Student: The target is a DksA C4-type domain-containing protein. What sort of site does it offer an antibody Fv?

Tutor: One made of helices, short strands and cysteine-bearing loops. Structures and outcomes here are all computed, so each verdict on binding reflects a prediction about the interface, not a measurement.

Student: Here are the sequences, each chain numbered sequentially.

Target: MLKDSIAQADKARLEWMLQQVEDHVARLREERSRLAPDSLEWGWVDEALFEARSLRRNLRTALRMAGSLFECERCGAIHNPEWVAAYGLRCDAECDGRLREVEV

Starting Fv: VH: QVQLVESGGGSVQPGRSLRLSCEASGFIFRLNAMHWVRQPPGKGLEWVSSINVLGDTTAYADSVKGRFTISRDNARNSLYLQMNSLRLEDTAFYYCAKLPANAESGENGEDYWGQGTLVTVSS VL: QSVLTQPPSASGTPGQRVTISCSGSSSNIGKNPVYWYQQLPGTAPKLLIYRNDKRPSGVPDRFSGSRSGTSASLAISGLRSEDEADYYCAALDSSLNLGWVFGTGTKVTVL

Structure prediction before any mutation:
């Protein structure tokens, strides 16, 4: 059962994760700048940088919503900020309900 | 272990009121939408009412709108059904339930039912 | 008000396959997953199938479900005497937030 796992990552943990990703983005940018643009290694680093920036964006969204839960207006399912960061304010592939922030 | 225990059923004359209670344990009540489902003796299941986690969204079957009011007290893990202007056709077992959500909810679909409380409306 | 239509009864001998249809509308089965319940005499309903075709832990694989369009079906293969019960389909109805509809119920008899 996922009862206690519905609890959100706290703000401090999300901030720590964001700092780790910020450091990783910075390192990848510096590494890419040292590689020849036509090298295989440049391409691998560039792909990693794209993925790291995507994660950074999602973490920033989750921090804006830290401490909240989200309820599907259609079916009543509860989602955490991590879900919202990954998939937006939508419930599930099998449910077209929108999520509404709730204070619980 | 999950439990939902209904109480407050009984026999009343048409036009009277009853209030049903349901006490929950074994799951995080405040994070689950809750429902009342009824079953007249020897007949099928009928959804009656639902309430969201905060209690600010409610839904009712047409047959009970305006007469029944669902509510919850999250601090007491309790669900209620106020039934006013009772009619003969309201005679049924009333189940407190947590019905599944459309979102996938782990390995075992999550729903919970009480054993029901009998409401008899007769003159 | 919406209702999901089921046949009132179905029967089979032990070992046979029995199917139960459930007919709804575009606002319920057409948009929402279907759930199936078994109700043994004198007991609360028990969830057999969730989200169209998935079984909770402890439900034998001889129970299966499907959904197509605005209809759904429950199949019981290898019918056993303990399967004699009432069966209900259910779904959310998108005309209401948190609104549910149940099927009319099917009594399964094992001959």
């Amino acid at each position: 059962m996922l009862k206690d796992s519905i609890a959100q990552a706290d703000k401090a943990r999300l901030e720590w994760m964001l700092q780790q990703v910020e450091d990783h983005v910075a390192r990848l940018r510096e590494e890419r700048s040292r590689l020849a643009p036509d090298s295989l290694e440049w391409g691998w680093v560039d792909e990693a940088l794209f993925e790291a920036r995507s994660l950074r964006r999602n973490l920033r969204t989750a921090l804006r919503m830290a401490g909240s839960l989200f309820e599907c207006e259609r079916c009543g399912a509860i989602h955490n900020p991590e879900w919202v960061a990954a998939y937006g304010l939508r419930c599930d592939a099998e449910c077209d309900g929108r999520l509404r922030e709730v204070e619980v | 272990q999950v439990q939902l225990v209904e109480s407050g059923g009984g026999s009343v004359q048409p036009g009277r009121s009853l209030r049903l209670s349901c006490e929950a344990s074994g799951f995080i009540f405040r994070l689950n939408a809750m429902h009342w489902v009824r079953q007249p003796p020897g007949k099928g299941l009928e959804w009656v009412s639902s309430i969201n986690v905060l209690g600010d969204t409610t839904a009712y079957a047409d047959s009970v709108k305006g007469r029944f009011t669902i509510s919850r007290d999250n601090a007491r893990n309790s669900l209620y059904l106020q039934m006013n202007s009772l009619r003969l056709e309201d005679t049924a077992f009333y189940y407190c339930a947590k019905l599944p959500a459309n979102a996938e909810s782990g390995e075992n679909g999550e729903d919970y039912w009480g054993q029901g409380t009998l409401v008899t409306v007769s003159s | 008000q919406s209702v999901l239509t089921q046949p009132p009864s179905a029967s089979g001998t032990p070992g046979q396959r029995v199917t139960i249809s459930c007919s709804g509308s575009s606002s319920n089965i057409g948009k929402n997953p279907v759930y199936w319940y078994q109700q043994l005499p004198g007991t609360a309903p028990k969830l057999l199938i969730y989200r169209n075709d998935k079984r909770p832990s402890g439900v034998p694989d001889r129970f299966s479900g499907s959904r197509s369009g605005t209809s759904a079906s429950l199949a019981i293969s290898g019918l056993r005497s303990e399967d004699e019960a009432d069966y209900y389909c259910a779904a959310l109805d998108s005309s209401l937030n948190l609104g549910w509809v149940f099927g009319t119920g099917t009594k399964v008899t094992v001959l």

The first trial is VH Leu31Ala/Thr57Leu, in CDR-H1 and CDR-H2. What do those residues touch?

Tutor: The starting Fv has no reliable pose, so we cannot say. Predicted affinity is lower, and the variant is just as hard to place.

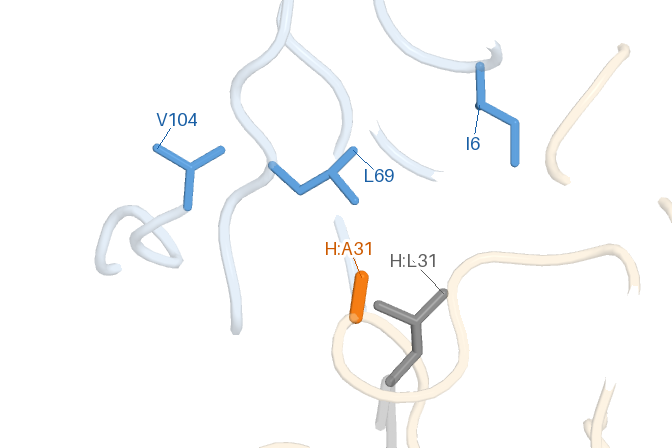
VH Leu31Ala, old side chain gray and new orange, with target Ile6, Leu69 and Val104 in blue. Throughout, dashed lines are the polar contacts of just the one model drawn; the text counts only contacts that most of the models share.

Student: What if VH Leu31Ala is paired with VL Arg51Gln, in CDR-L2?

Tutor: Neither original residue has a known partner. The pair is predicted to be deleterious, again without a dependable pose.

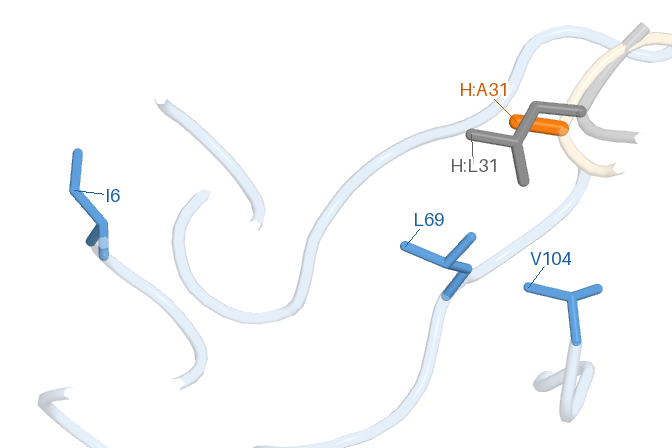
VH Leu31Ala with target Ile6, Leu69 and Val104.

Student: And a larger residue there, in VH Leu31Tyr/Asn52Val?

Tutor: The contacts of Asn52, in CDR-H2, are also unknown. This is expected to hurt, and no trustworthy structure shows why.

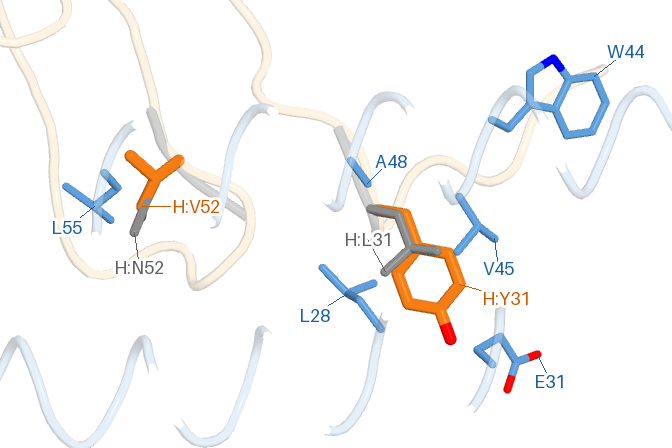
VH Leu31Tyr/Asn52Val, with the old binder laid onto the new pose, and target Leu28, Trp44 and Leu55.

Student: How about VH Leu54Trp alone?

Tutor: This CDR-H2 leucine cannot be placed either. Tryptophan is predicted to diminish binding, and the pose stays uncertain.

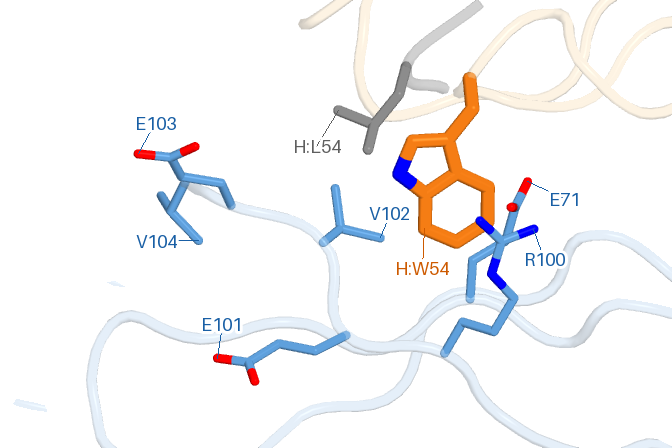
VH Leu54Trp with target Glu71, Arg100 and Val102.

Student: Next comes VH Phe27Trp with VL Asn97Tyr.

Tutor: These sit in CDR-H1 and CDR-L3, with no assignable contacts. Predicted affinity is lower, with no firm pose to explain it, so the starting Fv remains the current lead.

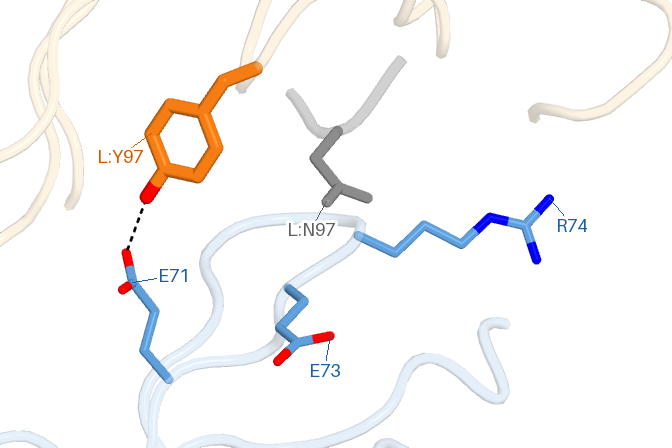
VL Asn97Tyr with target Glu71, Glu73 and Arg74.

Student: What about VH Ile28Phe/Glu110Lys with VL Leu92Tyr?

Tutor: They lie in CDR-H1, CDR-H3 and CDR-L3, their partners unknown. The combination is predicted to be beneficial and becomes the current lead. A credible pose emerges: VL Tyr92 rests on target Cys75 and hydrogen-bonds to its backbone. VH Phe28 and Lys110 make no consistent contact, but that does not prove the tyrosine deserves the credit.

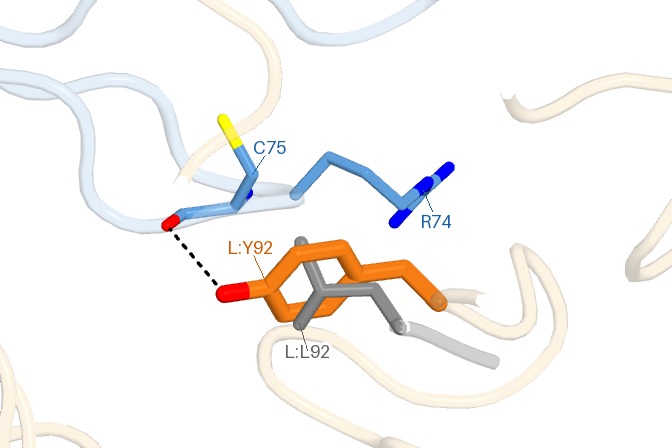
VL Leu92Tyr with target Arg74 and Cys75.

Student: From there, what does VH Ala101Gly with VL Tyr92Phe do?

Tutor: Ala101, in CDR-H3, lies against target Cys75 and Ala77, while Tyr92 has that hydrogen bond to Cys75. The change is expected to hurt, and the pose becomes unreliable. Removing a methyl and a hydroxyl probably loosens the hold around Cys75, though either could be responsible.

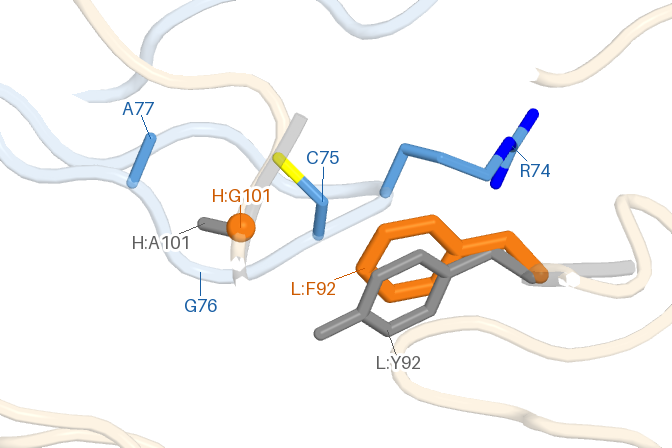
VH Ala101Gly and VL Tyr92Phe, laid onto the earlier pose, with target Cys75 and Ala77.

Student: And VH Asn52Ser?

Tutor: Asn52 touches and hydrogen-bonds to target Glu71. Predicted affinity is higher with serine, so it is kept. It only grazes target Glu71 and Arg100, so the contacts do not explain the gain; perhaps a smaller polar side chain lets the loop sit more comfortably.

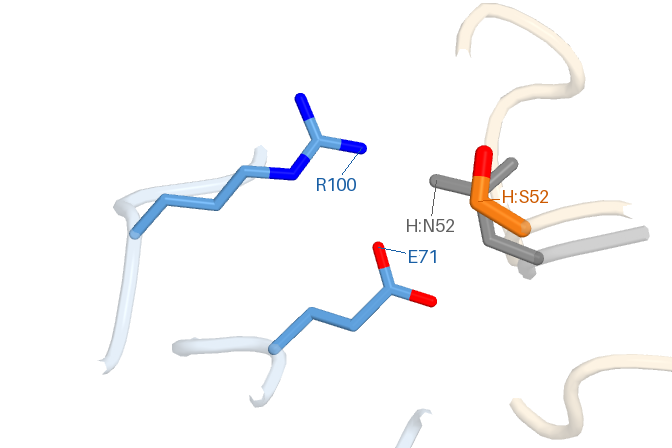
VH Asn52Ser with target Glu71 and Arg100.

Student: Now VH Leu54Ile with VL Asn32Trp/Asn97Leu.

Tutor: Leu54 leans on target Val102. Asn32, in CDR-L1, skims target Arg74 and Glu94, and Asn97 meets target Glu73 and hydrogen-bonds to Arg74. Predicted affinity is much lower, with no credible pose. Putting hydrophobic groups against this charged patch is a plausible cause.

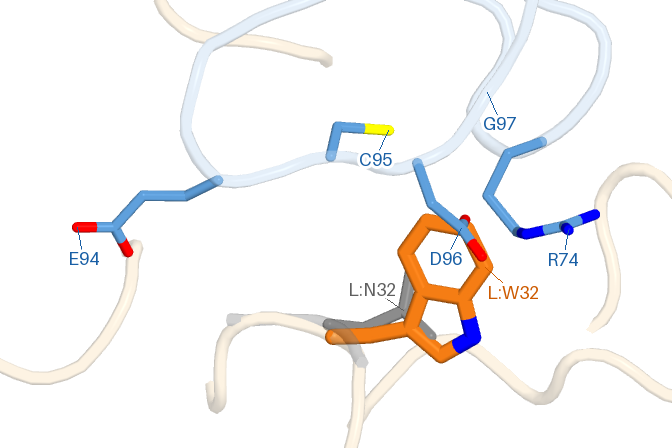
VL Asn32Trp, laid onto the earlier pose, with target Arg74, Glu94 and Asp96.

Student: What happens with VH Arg30Leu/Leu54Met?

Tutor: Arg30, in CDR-H1, hardly reaches target Val104, and Leu54 still lies on target Val102. This pair is predicted to boost binding greatly and becomes the current lead. Met54 keeps the Val102 contact, while Leu30 settles on target Trp16 and Met17.

The pose shifts: VH Phe28 reaches target Met17 and Gln20, and the VH Gly26 backbone bonds to target His24. VH Val53 leaves target Ile78 and Val102, and VH Asn108 loses its bond to Ile78. Leucine likely suits the nonpolar helix face better than arginine, though its effect is not isolated.

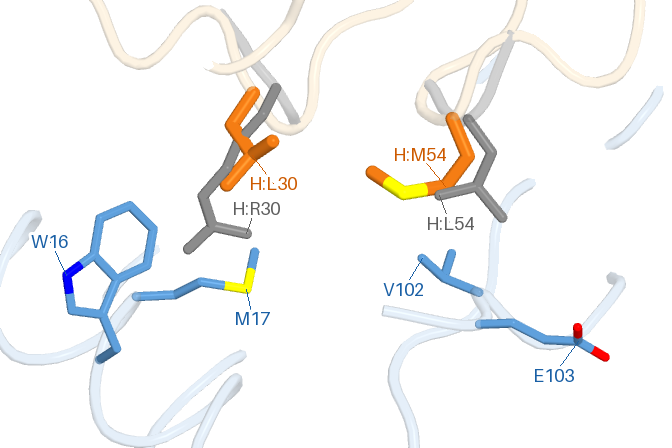
VH Arg30Leu/Leu54Met, with the old binder laid onto the new pose, and target Trp16, Met17 and Val102.

Student: Then VH Leu30Gly with VL Tyr92Pro/Leu98Pro?

Tutor: Leu30 covers target Trp16 and Met17. Tyr92 contacts target Arg74 and Cys75, and Leu98, also in CDR-L3, touches Cys75 and bonds backbone to backbone with target Glu73 and Arg74. The set is predicted to be strongly deleterious, and no dependable pose remains. Glycine has no side chain to bury and proline no backbone NH to donate, so both patches may suffer.

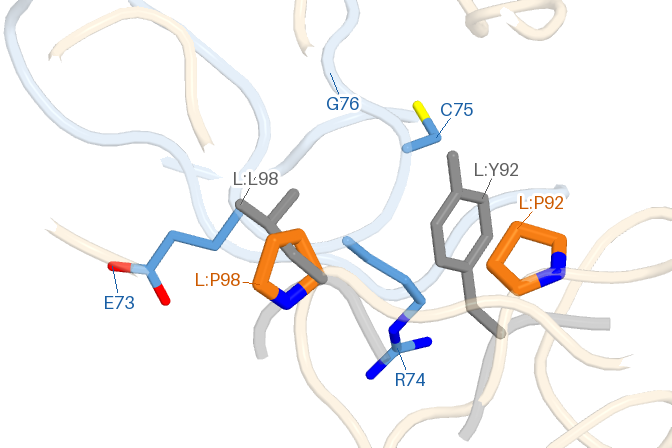
VL Tyr92Pro/Leu98Pro with target Glu73, Arg74 and Cys75.

Student: How does VH Ser105Val/Gly109His fare, in CDR-H3?

Tutor: Ser105 just brushes target Ser54, and Gly109 has no stable partner. The pair is expected to hurt badly. Val105 reaches target Trp83, but His109 finds nothing. Despite some gains elsewhere, target Glu51 loses a salt bridge from VH Lys98 and a hydrogen bond from VH Tyr112, and VH Leu31 leaves target Ile78. The loop may need glycine's flexibility at 109.

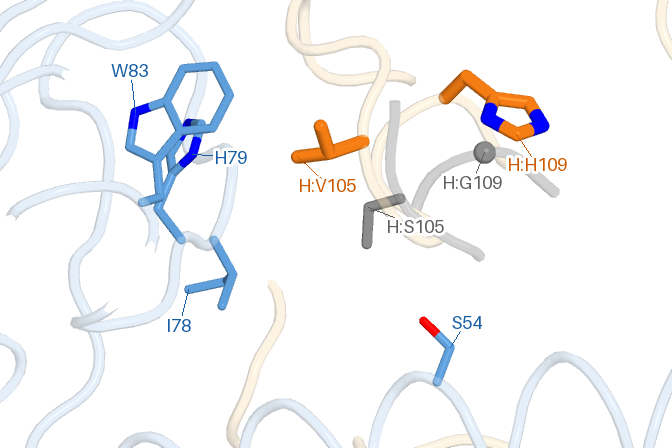
VH Ser105Val/Gly109His with target Ser54, Ile78 and Trp83.

Student: And VH Phe28Trp/Gly106Arg?

Tutor: Phe28 nestles among target Met17, Gln20, Val21 and Leu55, while the Gly106 backbone, in CDR-H3, bonds to target Ser54. Predicted affinity is far lower. Trp28 keeps the same neighbours, and Arg106 lies on target Phe50 and forms a salt bridge with Glu47. However, VH Leu31 loses target Leu69 and Ile78, and the bond from VH Gly26 to target His24 goes. The added bulk may nudge CDR-H1 out of place.

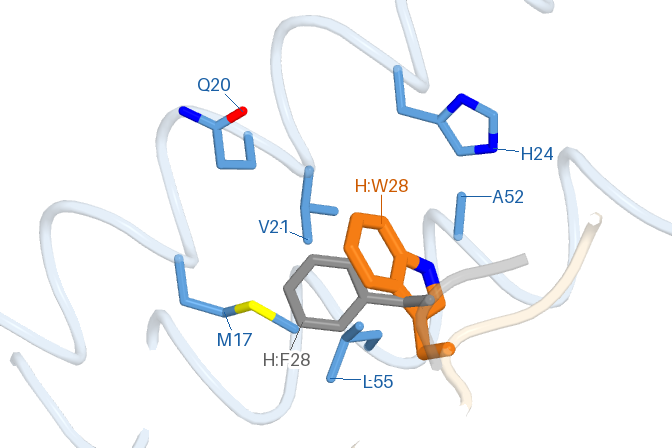
VH Phe28Trp with target Met17, Gln20, Val21 and Leu55.

Student: What about VH Glu104Ile/Ser105Val with VL Lys31Arg?

Tutor: All three make only glancing contacts: Glu104, in CDR-H3, with target Asp92; Ser105 with target Ser54; and Lys31, in CDR-L1, with target Glu94 and Asp96. The mutations are expected to help and are carried forward. Ile104 lies on Asp92 and Glu94, Val105 meets target Trp83, and both backbones bond to Asp92. Arg31 forms a salt bridge with Asp96, although it sits near the like-charged target Arg74. A few contacts elsewhere lapse, including VH Phe28 with target Met17.

Removing a negative charge beside an acidic loop probably helps. Ser105Val also appeared in a variant predicted to be much weaker, so its own contribution is unclear.

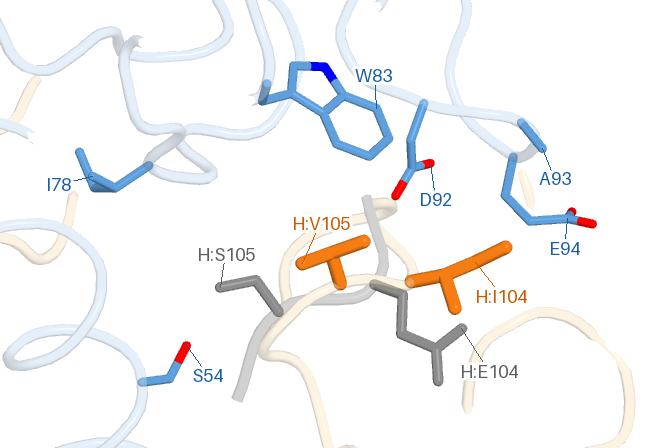
VH Glu104Ile/Ser105Val with target Trp83, Asp92 and Glu94.

Student: Next is VH Val105His with VL Tyr92Gly/Leu98Phe.

Tutor: Val105 engages target Trp83 and Asp92, while Tyr92 and Leu98 hold the stretch from target Glu73 to Cys75. This is predicted to diminish binding sharply, leaving the pose uncertain. Deleting one ring and adding two others probably spoils the fit, but blame cannot be apportioned.

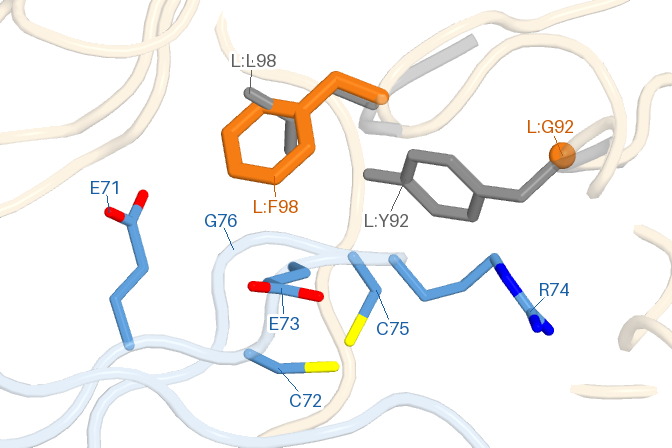
VL Tyr92Gly/Leu98Phe, laid onto the earlier pose, with target Glu73, Arg74 and Cys75.

Student: And VH Leu31Phe with VL Pro33Leu?

Tutor: Leu31 sits in a hydrophobic cluster of target Met17, Leu55, Leu59, Leu69 and Ile78. Pro33, in CDR-L1, touches target Glu94. The pair is predicted to be highly deleterious, and the Fv can no longer be placed reliably. The cluster may fit leucine best, since the earlier alanine and tyrosine variants also ranked lower, though each carried another mutation.

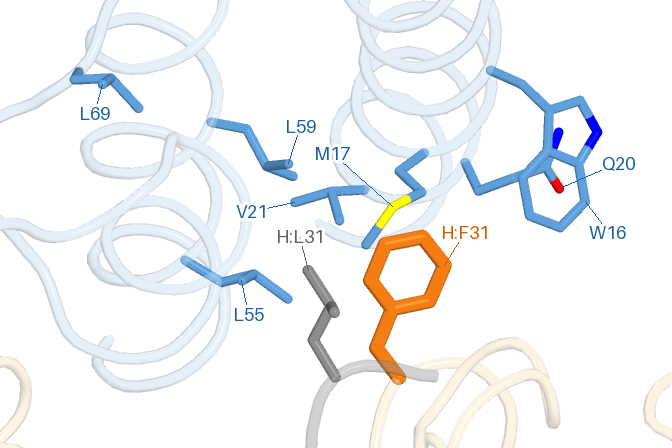
VH Leu31Phe with target Met17, Leu55, Leu59 and Leu69.

Student: What does VH Phe28Thr do alone?

Tutor: Phe28 now rests on target Gln20, Val21 and Leu55. With threonine, predicted affinity is much lower. Thr28 makes no lasting contact and the pose moves, taking VH Leu31 off target Met17, Leu55 and Leu69. New contacts with target Val104 and Ala77 do not compensate. This single mutation suggests that the ring anchors CDR-H1 on the helices.

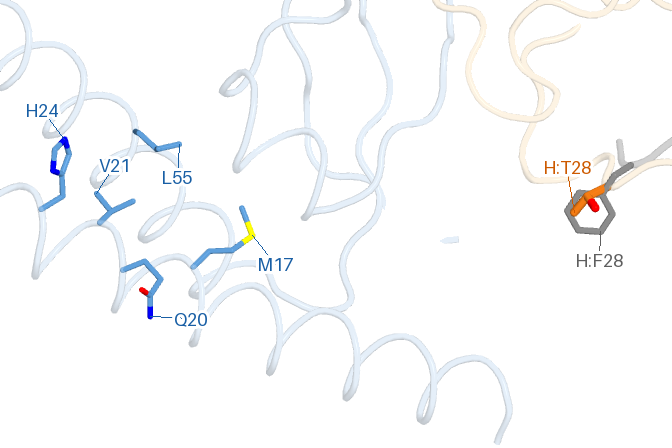
VH Phe28Thr with target Gln20, Val21 and Leu55.

Student: How about VH Gly26Arg/Asn108Arg?

Tutor: Gly26, in CDR-H1, grazes target His24. Asn108, in CDR-H3, touches target Phe50 and bonds to the Glu47 backbone. The pair is predicted to be beneficial and is kept. Arg26 still only grazes His24, but Arg108 stretches across Glu47, Phe50 and Glu51, bonding to Glu51 through its own backbone. VH Phe28, Leu30 and Met54 gain target His24, Gln20 and Val104, respectively. A long, positive side chain plausibly suits this acidic helix, though Arg108 shows no salt bridge and is not tested alone.

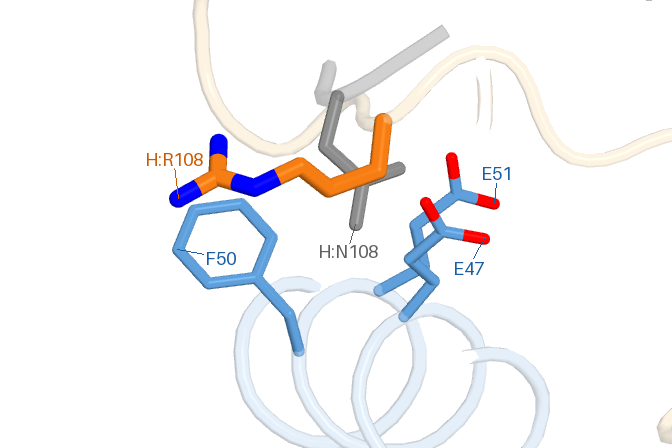
VH Asn108Arg with target Glu47, Phe50 and Glu51.

Student: Which design is best overall?

Tutor: That one, with a confidently modelled interface and far higher predicted affinity than the start. It carries VH Gly26Arg/Ile28Phe/Arg30Leu/Asn52Ser/Leu54Met/Glu104Ile/Ser105Val/Asn108Arg/Glu110Lys and VL Lys31Arg/Leu92Tyr.

Final Fv: VH: QVQLVESGGGSVQPGRSLRLSCEASRFFFLLNAMHWVRQPPGKGLEWVSSISVMGDTTAYADSVKGRFTISRDNARNSLYLQMNSLRLEDTAFYYCAKLPANAIVGERGKDYWGQGTLVTVSS VL: QSVLTQPPSASGTPGQRVTISCSGSSSNIGRNPVYWYQQLPGTAPKLLIYRNDKRPSGVPDRFSGSRSGTSASLAISGLRSEDEADYYCAAYDSSLNLGWVFGTGTKVTVL

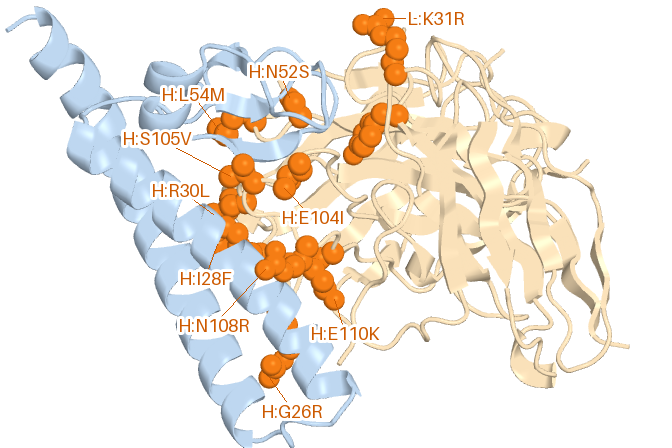
The final complex, target pale blue and binder pale orange, with side chains that differ from the start as orange spheres.

Student: So what does this target want from a binder?

Tutor: The predictions favor hydrophobic CDR-H1 side chains on the helices: phenylalanine at VH 28, the best-supported choice, and leucines at VH 30 and 31. In CDR-H2, they favor a small serine at VH 52, which ends up bonded to target Arg100, and nonpolar residues at VH 53 and 54 against target Val102.

Around target Cys75, they favor VL Tyr92, VL Leu98 with its backbone bonds, and VH Ala101, with polar VL Asn97 nearby. The acidic patches appear to suit aliphatic residues at VH 104 and 105, VL Arg31 by target Asp96, and VH Arg108 and Lys110 along the helix, where Lys110 pairs with target Glu47.

The predictions argue against shrinking VH Phe28. Less certainly, because those mutations came in groups, they disfavor rings at VH 31, bulk in place of the CDR-H3 glycines, prolines in CDR-L3, and hydrophobic replacements for the asparagines facing target Arg74.